Reading the interface of a minibinder for a DUF2147 protein

The starting design is a helical minibinder of 88 residues that lies across a DUF2147 domain-containing protein from Paracoccus. All structures and effects described here are computed predictions, plausible but untested by experiment.

Target sequence: MKPRRLALILAAALTVATPALAQQPQGIQRAGEFIDVWNNRGGNVLEMVQTRQELASSGRTVRIRGYCRSACTILTTMPNACLGPQARIGFHAPRIQGTQIIPPYVDQIMGNFYRGGIRERWFGGWNRSMEMKIISAREYVRLDPQARICGSLRP

Starting design: MIKFKSLKELLKEMKELHKMMKKLIKFMEKSGGQGPDSPEFQRMFNAIMKKMKKIKKMIKEHHILRKKFNGLNDDDFVLFFFYYFSKQ

Co-folded model of the target and the binder:
């Protein structure tokens, strides 16, 4: 039996487990009366502002779950957002992809979503850091008392 | 060849975008953390996105500029182009 044929069978099994990969949460999905934002790597800040507008007007509690990096972090500031207790919130300078150039305005727009100690940390250096600064949900709420930890994570 | 009239129009639109971005940022600074949830923020931001769309269309018509920055998404390309001219 050739190892490549066994690997293809295992790969096919992993492909058949694509519904199980959908059980590994990633993306924005409705969860009963909630909307879950799972493991969001960010992306285009201006597009994320549009996403924030939609989520903030959804009439639902938006739970930030798993990691929330870069542009995702502006979602943590919505009045209807809560942070999963195990959430990890990651900040770094906005960059033009493939460069070390920080585009004009974007860091200022992002920073003006943030409040309290998060805002202070952003303008104090996180907005110029090429390294991701990751904090826990509890540290986030300590820095921004207007944020809150989610209660139940059930649907 | 680059058309001087077409480039002049692009630079005018970029200058207007600059003013709109600064106005939005000033609004956000004055209105605090709840400002982004206001209808005024939404109106100003949507106007910026409409202006960005217009500028992206103008840049698309200049194939040489677009190909030089191949690999950037449209929004990053506009911001990079604006970054360059803001240094002038």
């Amino acid at each position: 039996m050739k190892p490549r044929r066994l690997a293809l069978i295992l790969a096919a099994a992993l492909t058949v487990a694509t519904p199980a990969l959908a059980q590994q949460p990633q993306g924005i999905q409705r969860a009963g009366e909630f909307i879950d934002v799972w493991n969001n790597r960010g992306g285009n800040v201006l597009e994320m502002v549009q996403t924030r507008q939609e989520l903030a007007s959804s009439g639902r509690t938006v739970r930030i779950r798993g990691y929330c990096r870069s542009a995702c972090t502006i979602l943590t500031t919505m009045p209807n957002a809560c942070l999963g207790p195990q959430a990890r919130i990651g900040f770094h300078a906005p960059r033009i992809q493939g460069t070390q150039i920080i585009p004009p305005y974007v860091d200022q727009i992002m920073g003006n979503f943030y409040r309290g100690g998060i805002r202070e940390r952003w303008f104090g250096g996180w907005n110029r850091s090429m390294e991701m600064k990751i904090i826990s949900a509890r540290e986030y709420v300590r820095l921004d008392p207007q944020a809150r930890i989610c209660g139940s994570l059930r649907p | 060849m680059i058309k001087f009239k077409s480039l002049k129009e692009l630079l005018k639109e970029m200058k207007e975008l600059h003013k709109m971005m600064k106005k939005l940022i000033k609004f956000m600074e004055k209105s605090g953390g709840q400002g982004p949830d206001s209808p005024e923020f939404q109106r100003m931001f949507n106007a910026i996105m409409k202006k960005m769309k217009k500028i992206k269309k103008m840049i698309k018509e200049h194939h040489i500029l677009r190909k030089k920055f191949n690999g950037l998404n449209d929004d990053d390309f506009v911001l990079f182009f604006f970054y360059y001219f803001s240094k002038q």

Binder helix 1 runs along the target's Tyr105, Gln108, Ile109, Asn112 and Phe113. In the following loop, binder Asp37 forms a salt bridge with target Arg52. Helix 2 covers the target's Leu46, Val49 and Gln50, while helix 4 meets target loops bearing Asn44, Ile96, Ile101, Pro103 and Pro104. Each trial places mutations in the binder and is compared with the parent sequence, meaning the best design so far.

1. What does Phe41Trp/Phe45Trp/Leu79Arg/Phe82Tyr do? In helix 2, both phenylalanines rest on target Val49, with Phe45 also covering target Leu46 and Gln50; in helix 4, Leu79 meets target Pro103, and Phe82 target Pro104 and Tyr105. The set is expected to reduce affinity sharply. Trp41 reaches more of the target, but Trp45 loses target Gln50, and neither Arg79 nor Tyr82 holds a stable contact. Added polarity probably suits the proline-rich loop poorly.

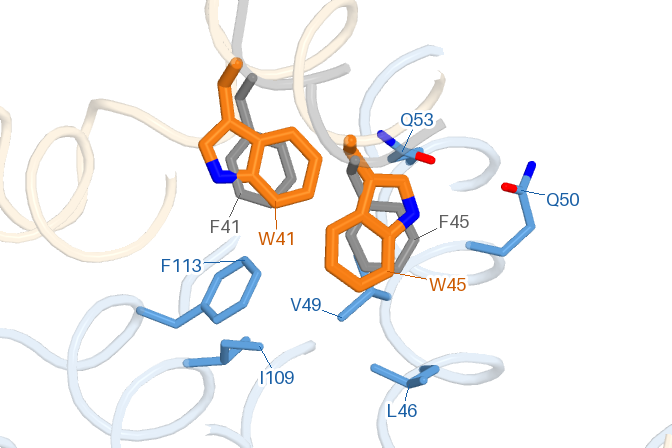
Phe45Trp and Phe41Trp near target Leu46, Val49, Gln50 and Phe113, with old side chains gray, new ones orange and target residues blue. Dashes in these pictures mark polar contacts in a single prediction; a bond that most other predictions lack is treated as absent in the text.

2. How does helix 1 respond to Met21Ile/Lys22Arg/Ile25Thr/Glu29Ile? Binder Met21, Lys22 and Ile25 surround target Tyr105, Ile25 also touches target Gln108 and Ile109, and Glu29 grazes the surface. These mutations are predicted to be strongly deleterious. Ile21 and Arg22 stay against target Tyr105, but Thr25 retains only target Gln108. Lost hydrophobic packing at position 25 is the likeliest cause.

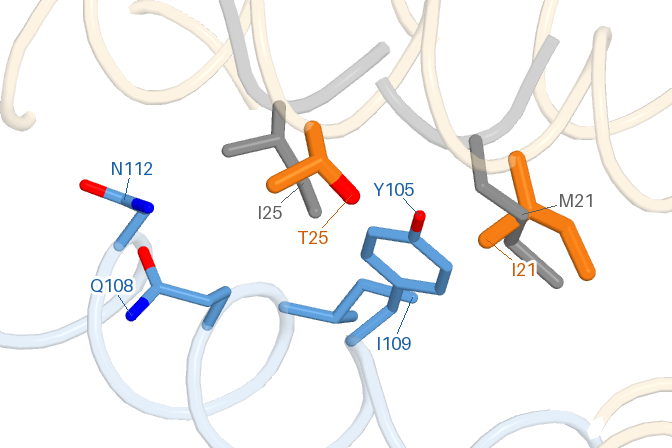
Ile25Thr and Met21Ile beside target Tyr105, Gln108 and Ile109.

3. What follows from Glu29Met/Pro36Asn/Tyr83Lys? Binder Glu29 is peripheral, Pro36 in the loop touches target Phe113, and Tyr83 lies on target Ile101 and Pro104. The combination is predicted to be neutral, and the parent sequence stays. Asn36 adds a hydrogen bond to the backbone of target Asn112, while Lys83 keeps only target Pro104. The gain and loss may cancel, or both may matter little.

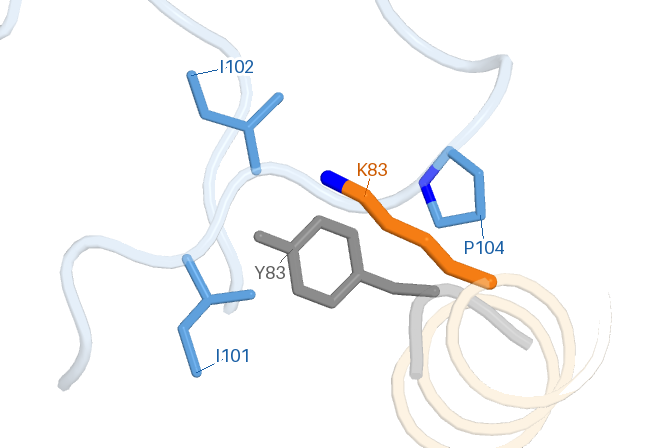
Tyr83Lys beside target Ile101, Ile102 and Pro104.

4. Consider Ile25Trp/Gly33Trp/Phe41Met, where Ile25 spans target Tyr105, Gln108 and Ile109, the loop's Gly33 skims target Arg115, and Phe41 sits on target Val49: what happens? A large drop in affinity is expected. Trp33 gains contact with target Asn112 and Arg115, but Trp25 holds only target Gln108 and Met41 disengages. New contacts at the rim apparently cannot replace central hydrophobic ones.

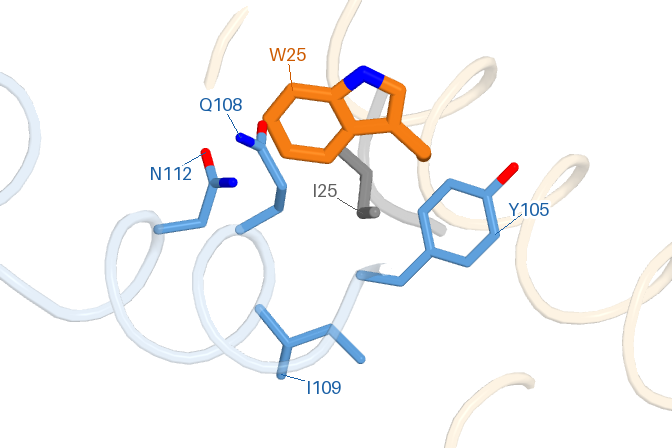
Ile25Trp beside target Tyr105, Gln108 and Ile109.

5. What is the effect of Lys3Glu/His18Gln/Leu79Tyr? Binder Lys3 has no lasting target contact, His18 hydrogen-bonds to and leans on target Tyr105, and Leu79 touches target Pro103. The trio is predicted to improve binding and becomes the parent sequence. Glu3 stays clear of the target, Gln18 preserves the histidine's interactions, and Tyr79 spreads across target Ile96, Pro103 and Val106. The ring plausibly fills this nonpolar patch better, although it is not tested alone.

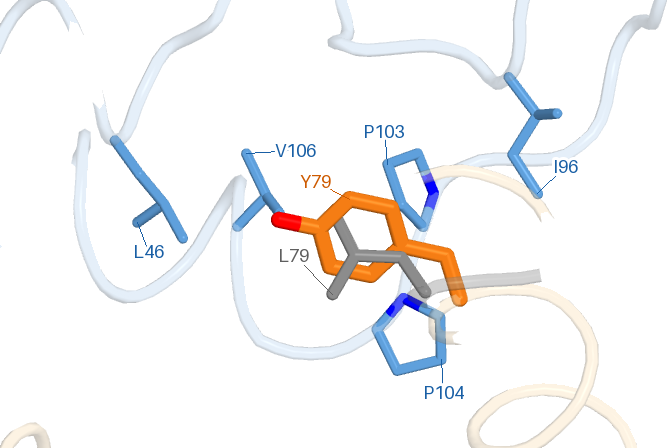
Leu79Tyr among target Ile96, Pro103 and Val106.

6. Where does Glu29Arg/Asp37Glu/Phe45Pro/Asp76Glu lead? Binder Glu29 brushes target Asn112, Asp37 pairs with target Arg52, Phe45 covers target Leu46, Val49 and Gln50, and Asp76 rests on target Ile96. The result is predicted to impair binding. Glu37 keeps the salt bridge and Arg29 hydrogen-bonds to target Gln108, but Pro45 touches only target Val49, Glu76 leaves target Ile96, and binder Asp75 loses its hydrogen bond to target Asn44. Proline offers less surface and may also distort helix 2.

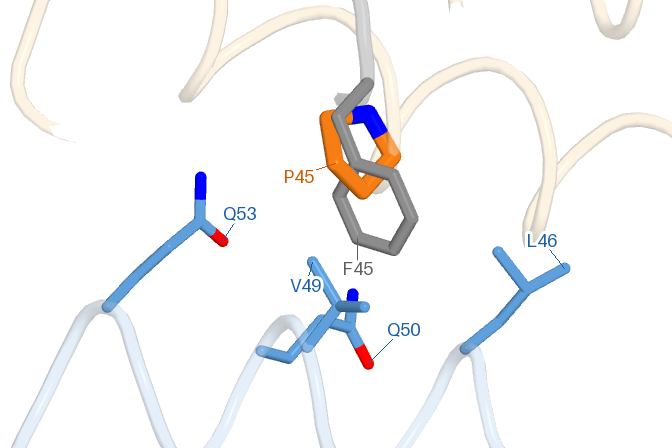
Phe45Pro opposite target Leu46, Val49 and Gln50.

7. How does Gln42Lys/Phe45Tyr/Asn46Arg/Tyr83Glu compare? Binder Gln42 and Asn46 flank Phe45 in helix 2 and just reach target Gln53, while Tyr83 lies on target Ile101 and Pro104. Binding is predicted to be severely impaired. Tyr45 keeps the phenylalanine's contacts and hydrogen-bonds to the backbone of target Leu46, but Lys42 and Arg46 offer little and Glu83 hardly meets the target. A carboxylate beside a nonpolar loop may be costly, as may burying the new hydroxyl.

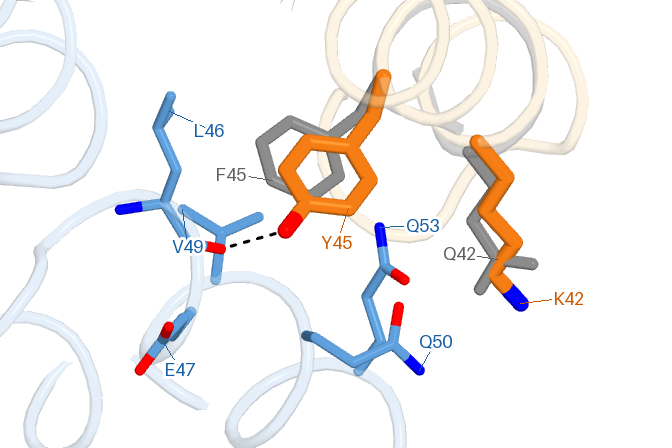
Phe45Tyr and Gln42Lys along target Leu46, Val49, Gln50 and Gln53.

8. What comes of Met28Glu/Gln42Ile/Phe45Leu/Phe82Trp? Binder Met28 nestles against target Ile109, Asn112 and Phe113, Gln42 is marginal, Phe45 covers target Leu46, Val49 and Gln50, and Phe82 meets target Pro104 and Tyr105. This variant is expected to reduce affinity greatly. Trp82 keeps its partners and Ile42 gains target Gln53, but Glu28 abandons both hydrophobic partners and Leu45 loses target Gln50. Binder Ile25 and Phe41 also lose contacts, suggesting that a charge at position 28 loosens the surrounding cluster.

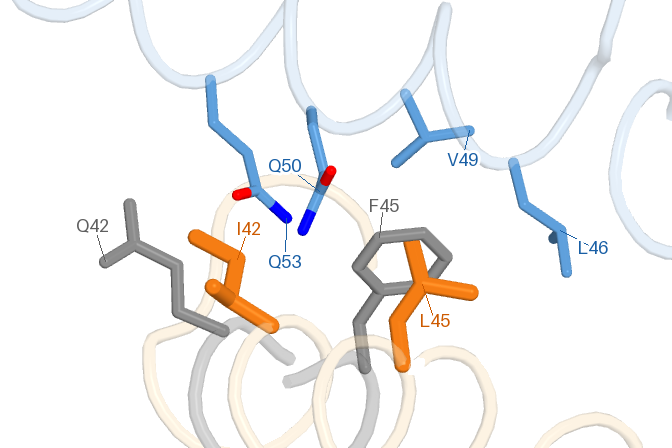
Phe45Leu and Gln42Ile facing target Leu46, Val49, Gln50 and Gln53.

9. And Ile25Thr/Met28Gln/Glu29Ile/Phe82Tyr? Binder Ile25 and Met28 share target Ile109, Glu29 sits at the edge, and Phe82 touches target Pro104 and Tyr105. The prediction is again strongly deleterious. Gln28 hydrogen-bonds to the backbone of target Asn112, but neither it nor Thr25 packs against target Ile109, and Tyr82 loses target Tyr105. One hydrogen bond seems poor compensation for that much nonpolar contact.

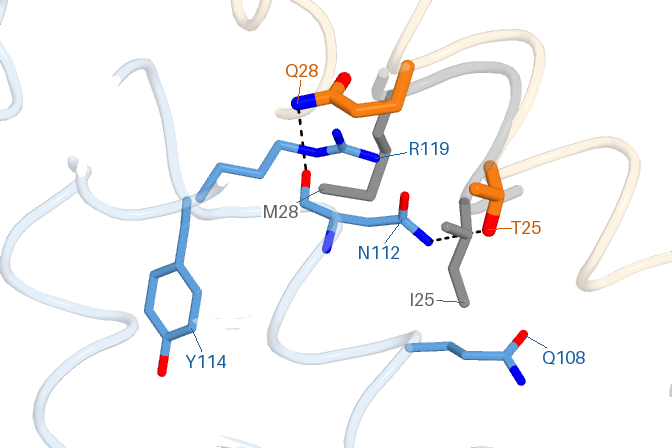
Ile25Thr and Met28Gln near target Gln108 and Asn112, with the old binder laid onto the new pose.

10. What changes with Met21Arg/Ile25Leu/Asp75Asn/Tyr83Met? Binder Met21 and Ile25 press on target Tyr105, Asp75 hydrogen-bonds to target Asn44, and Tyr83 covers target Ile101 and Pro104. Together the mutations are expected to reduce affinity markedly. Arg21, Leu25 and the unchanged Gln18 all lose their hold on target Tyr105, Asn75 drops the hydrogen bond, and Met83 comes away. Even leucine retains only target Gln108, so shape may matter at position 25 as well as hydrophobicity.

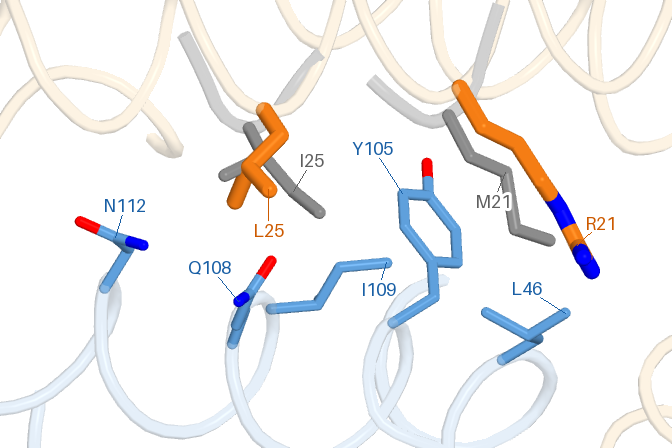
Ile25Leu and Met21Arg around target Tyr105, Gln108 and Ile109.

11. How does Asp37Val/Met52Asp/Asp76Asn/Phe80Trp fare? Binder Asp37 pairs with target Arg52, Met52 in helix 2 grazes target Leu46, Asp76 and Phe80 share target Ile96, and Phe80 also reaches target Ile101. The set is predicted to be highly deleterious. The binder shifts, the salt bridge disappears, and Trp80 keeps only target Ile96, which Asn76 also still touches. Asp52 makes no stable contact and may be repelled by target Glu47.

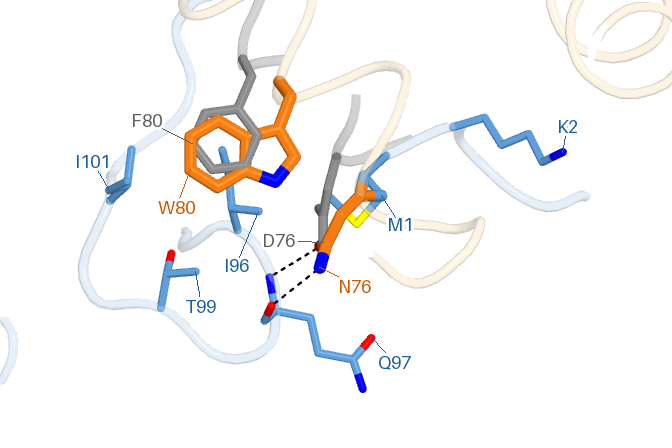
Asp76Asn and Phe80Trp near target Ile96, Gln97 and Ile101.

12. What about Met21Glu/Phe45Tyr/Asp76Asn/Phe80His? Binder Met21 touches target Tyr105, Phe45 covers target Leu46, Val49 and Gln50, and Asp76 and Phe80 meet target Ile96. These mutations are predicted to impair binding severely. The binder can no longer be placed reliably, so contacts cannot explain the result. Adding polarity to three hydrophobic contact sites at once is a possible cause.

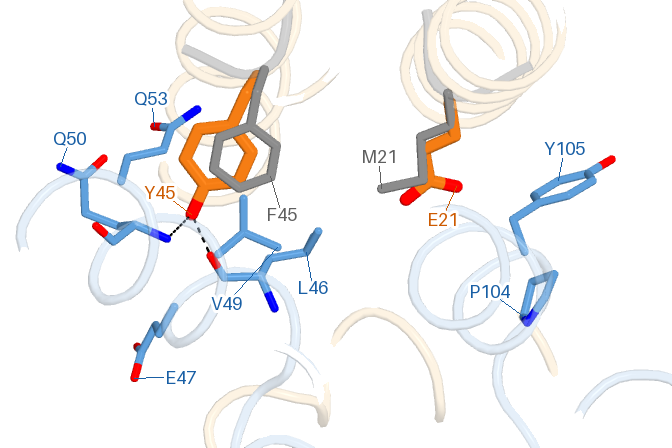
Phe45Tyr and Met21Glu with target Leu46, Val49, Gln50 and Tyr105.

13. What does Pro36Val/Leu65Val/Leu72Phe bring? Binder Pro36 touches target Phe113, whereas Leu65 in helix 3 and Leu72 in a loop have no regular target partner. Affinity is expected to stay about the same, and the parent sequence is retained. Val36 takes over the proline's contact and the other two remain unengaged, so the interface has little apparent reason to change.

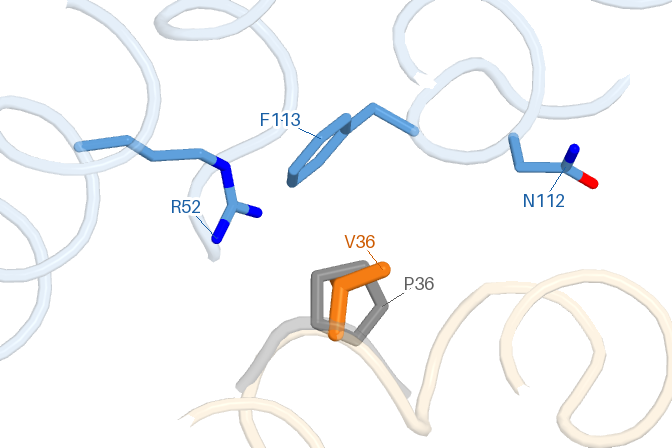
Pro36Val beside target Asn112 and Phe113.

14. How does Phe45Tyr/Met49Ile/Asn73Gln/Tyr83Ala play out? Binder Phe45 and Met49 share target Leu46 and Gln50, Asn73 lies in a loop without a stable contact, and Tyr83 covers target Ile101 and Pro104. The combination is expected to reduce affinity. Tyr45 repeats its backbone hydrogen bond, but Ile49, Gln73 and Ala83 only skim the target. Shorter side chains at positions 49 and 83 probably leave the packing incomplete.

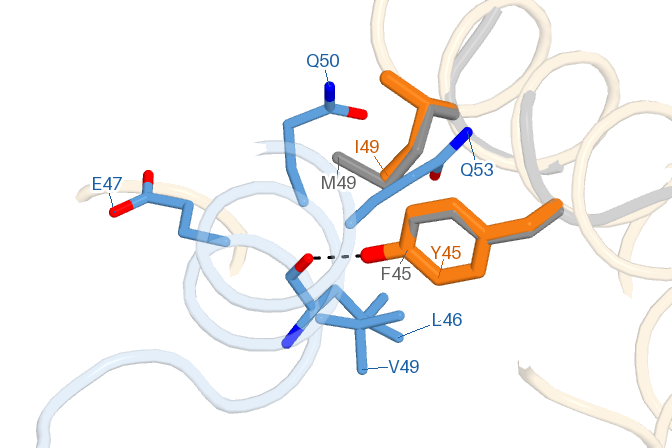
Phe45Tyr and Met49Ile opposite target Leu46, Val49 and Gln50.

15. What results from Met21Phe/Asp37Glu/Met52Arg/Phe80Leu? Binder Met21 touches target Tyr105, Asp37 pairs with target Arg52, Met52 grazes target Leu46, and Phe80 lies on target Ile96 and Ile101. This set is expected to enhance affinity and is carried forward as the parent sequence. Phe21 links target Leu46, Tyr105 and Ile109, and the binder's new Arg52 forms a salt bridge with target Glu47. Glu37 preserves the existing bridge, while Leu80 keeps only target Ile96. The broader packing and extra ion pair are likely contributors, though neither is isolated.

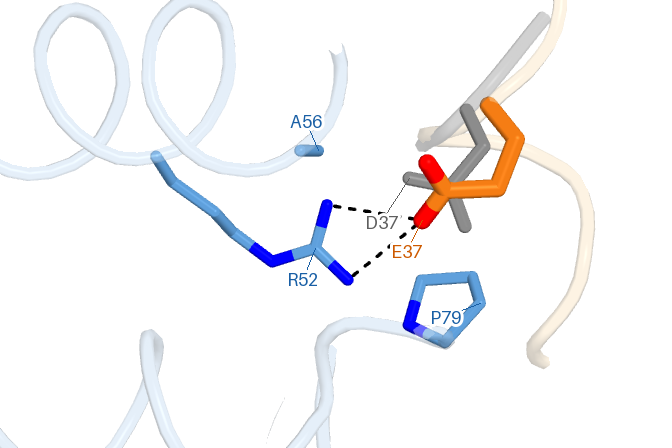
Asp37Glu beside target Arg52, Ala56 and Pro79.

16. What happens with Gly33Asn/Pro36Val/Phe82Leu? Binder Gly33 skims target Arg115, Pro36 touches target Phe113, and Phe82 lies against target Pro104 and Tyr105. The mutations are predicted to be deleterious. Asn33 reaches target Arg115 and Val36 keeps its contact, but Leu82 loses target Tyr105 and binder Asp76 loses a hydrogen bond to the backbone of target Gln97. Since Val36 is tolerated in trial 13, suspicion falls on the missing ring or the replaced loop glycine.

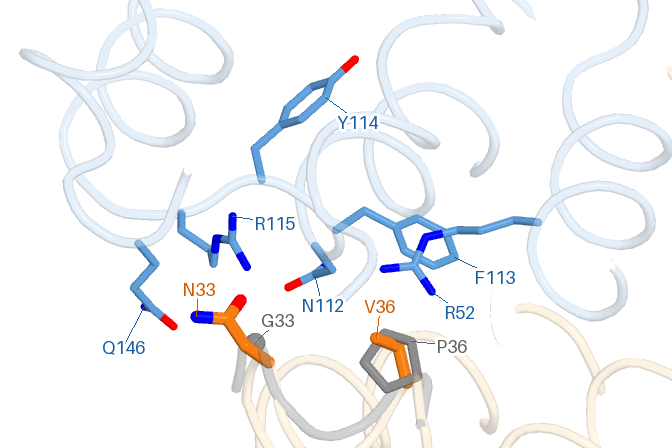
Gly33Asn and Pro36Val near target Asn112, Phe113 and Arg115.

The best design overall comes from trial 15 and carries Lys3Glu/His18Gln/Met21Phe/Asp37Glu/Met52Arg/Leu79Tyr/Phe80Leu. It is predicted to bind better than the starting design, with a confidently modelled interface.

Final design: MIEFKSLKELLKEMKELQKMFKKLIKFMEKSGGQGPESPEFQRMFNAIMKKRKKIKKMIKEHHILRKKFNGLNDDDFVYLFFYYFSKQ

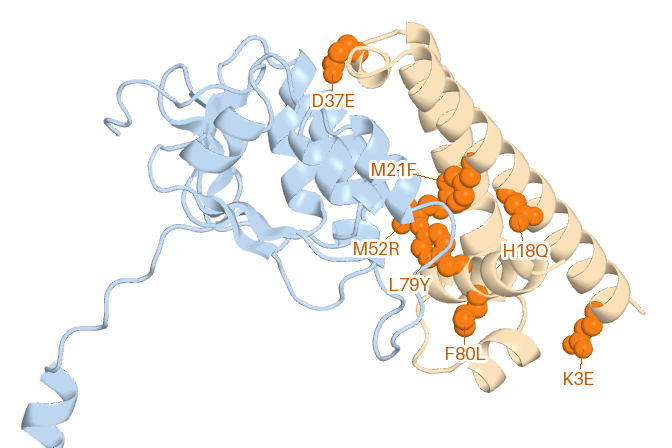
The final complex, with the target pale blue, the binder pale orange and side chains that differ from the start as orange spheres.

The predictions favor close hydrophobic coverage of the target's Leu46, Val49, Tyr105, Ile109 and Phe113. On the binder, that means Phe21, Ile25, Met28, Phe41 and Phe45, supported by Met49. Along the target loop from Ile96 to Tyr105, they favor Tyr79 and Phe82, with leucine sufficient at position 80 and tyrosine a safe choice at 83. Around these, the preferred polar partners are binder glutamine or histidine at 18 for target Tyr105, an acid at 37 for target Arg52, arginine at 52 for target Glu47, and aspartate at 75 for target Asn44. Position 36 appears tolerant.

Every tested replacement of binder Ile25, Met28, Phe41, Phe45 or Phe82 occurs in a design predicted to bind less well, though always alongside other mutations. The predictions argue against placing charges on the nonpolar patches, assuming that a larger ring will fit, or trading central packing for a hydrogen bond or a contact at the rim.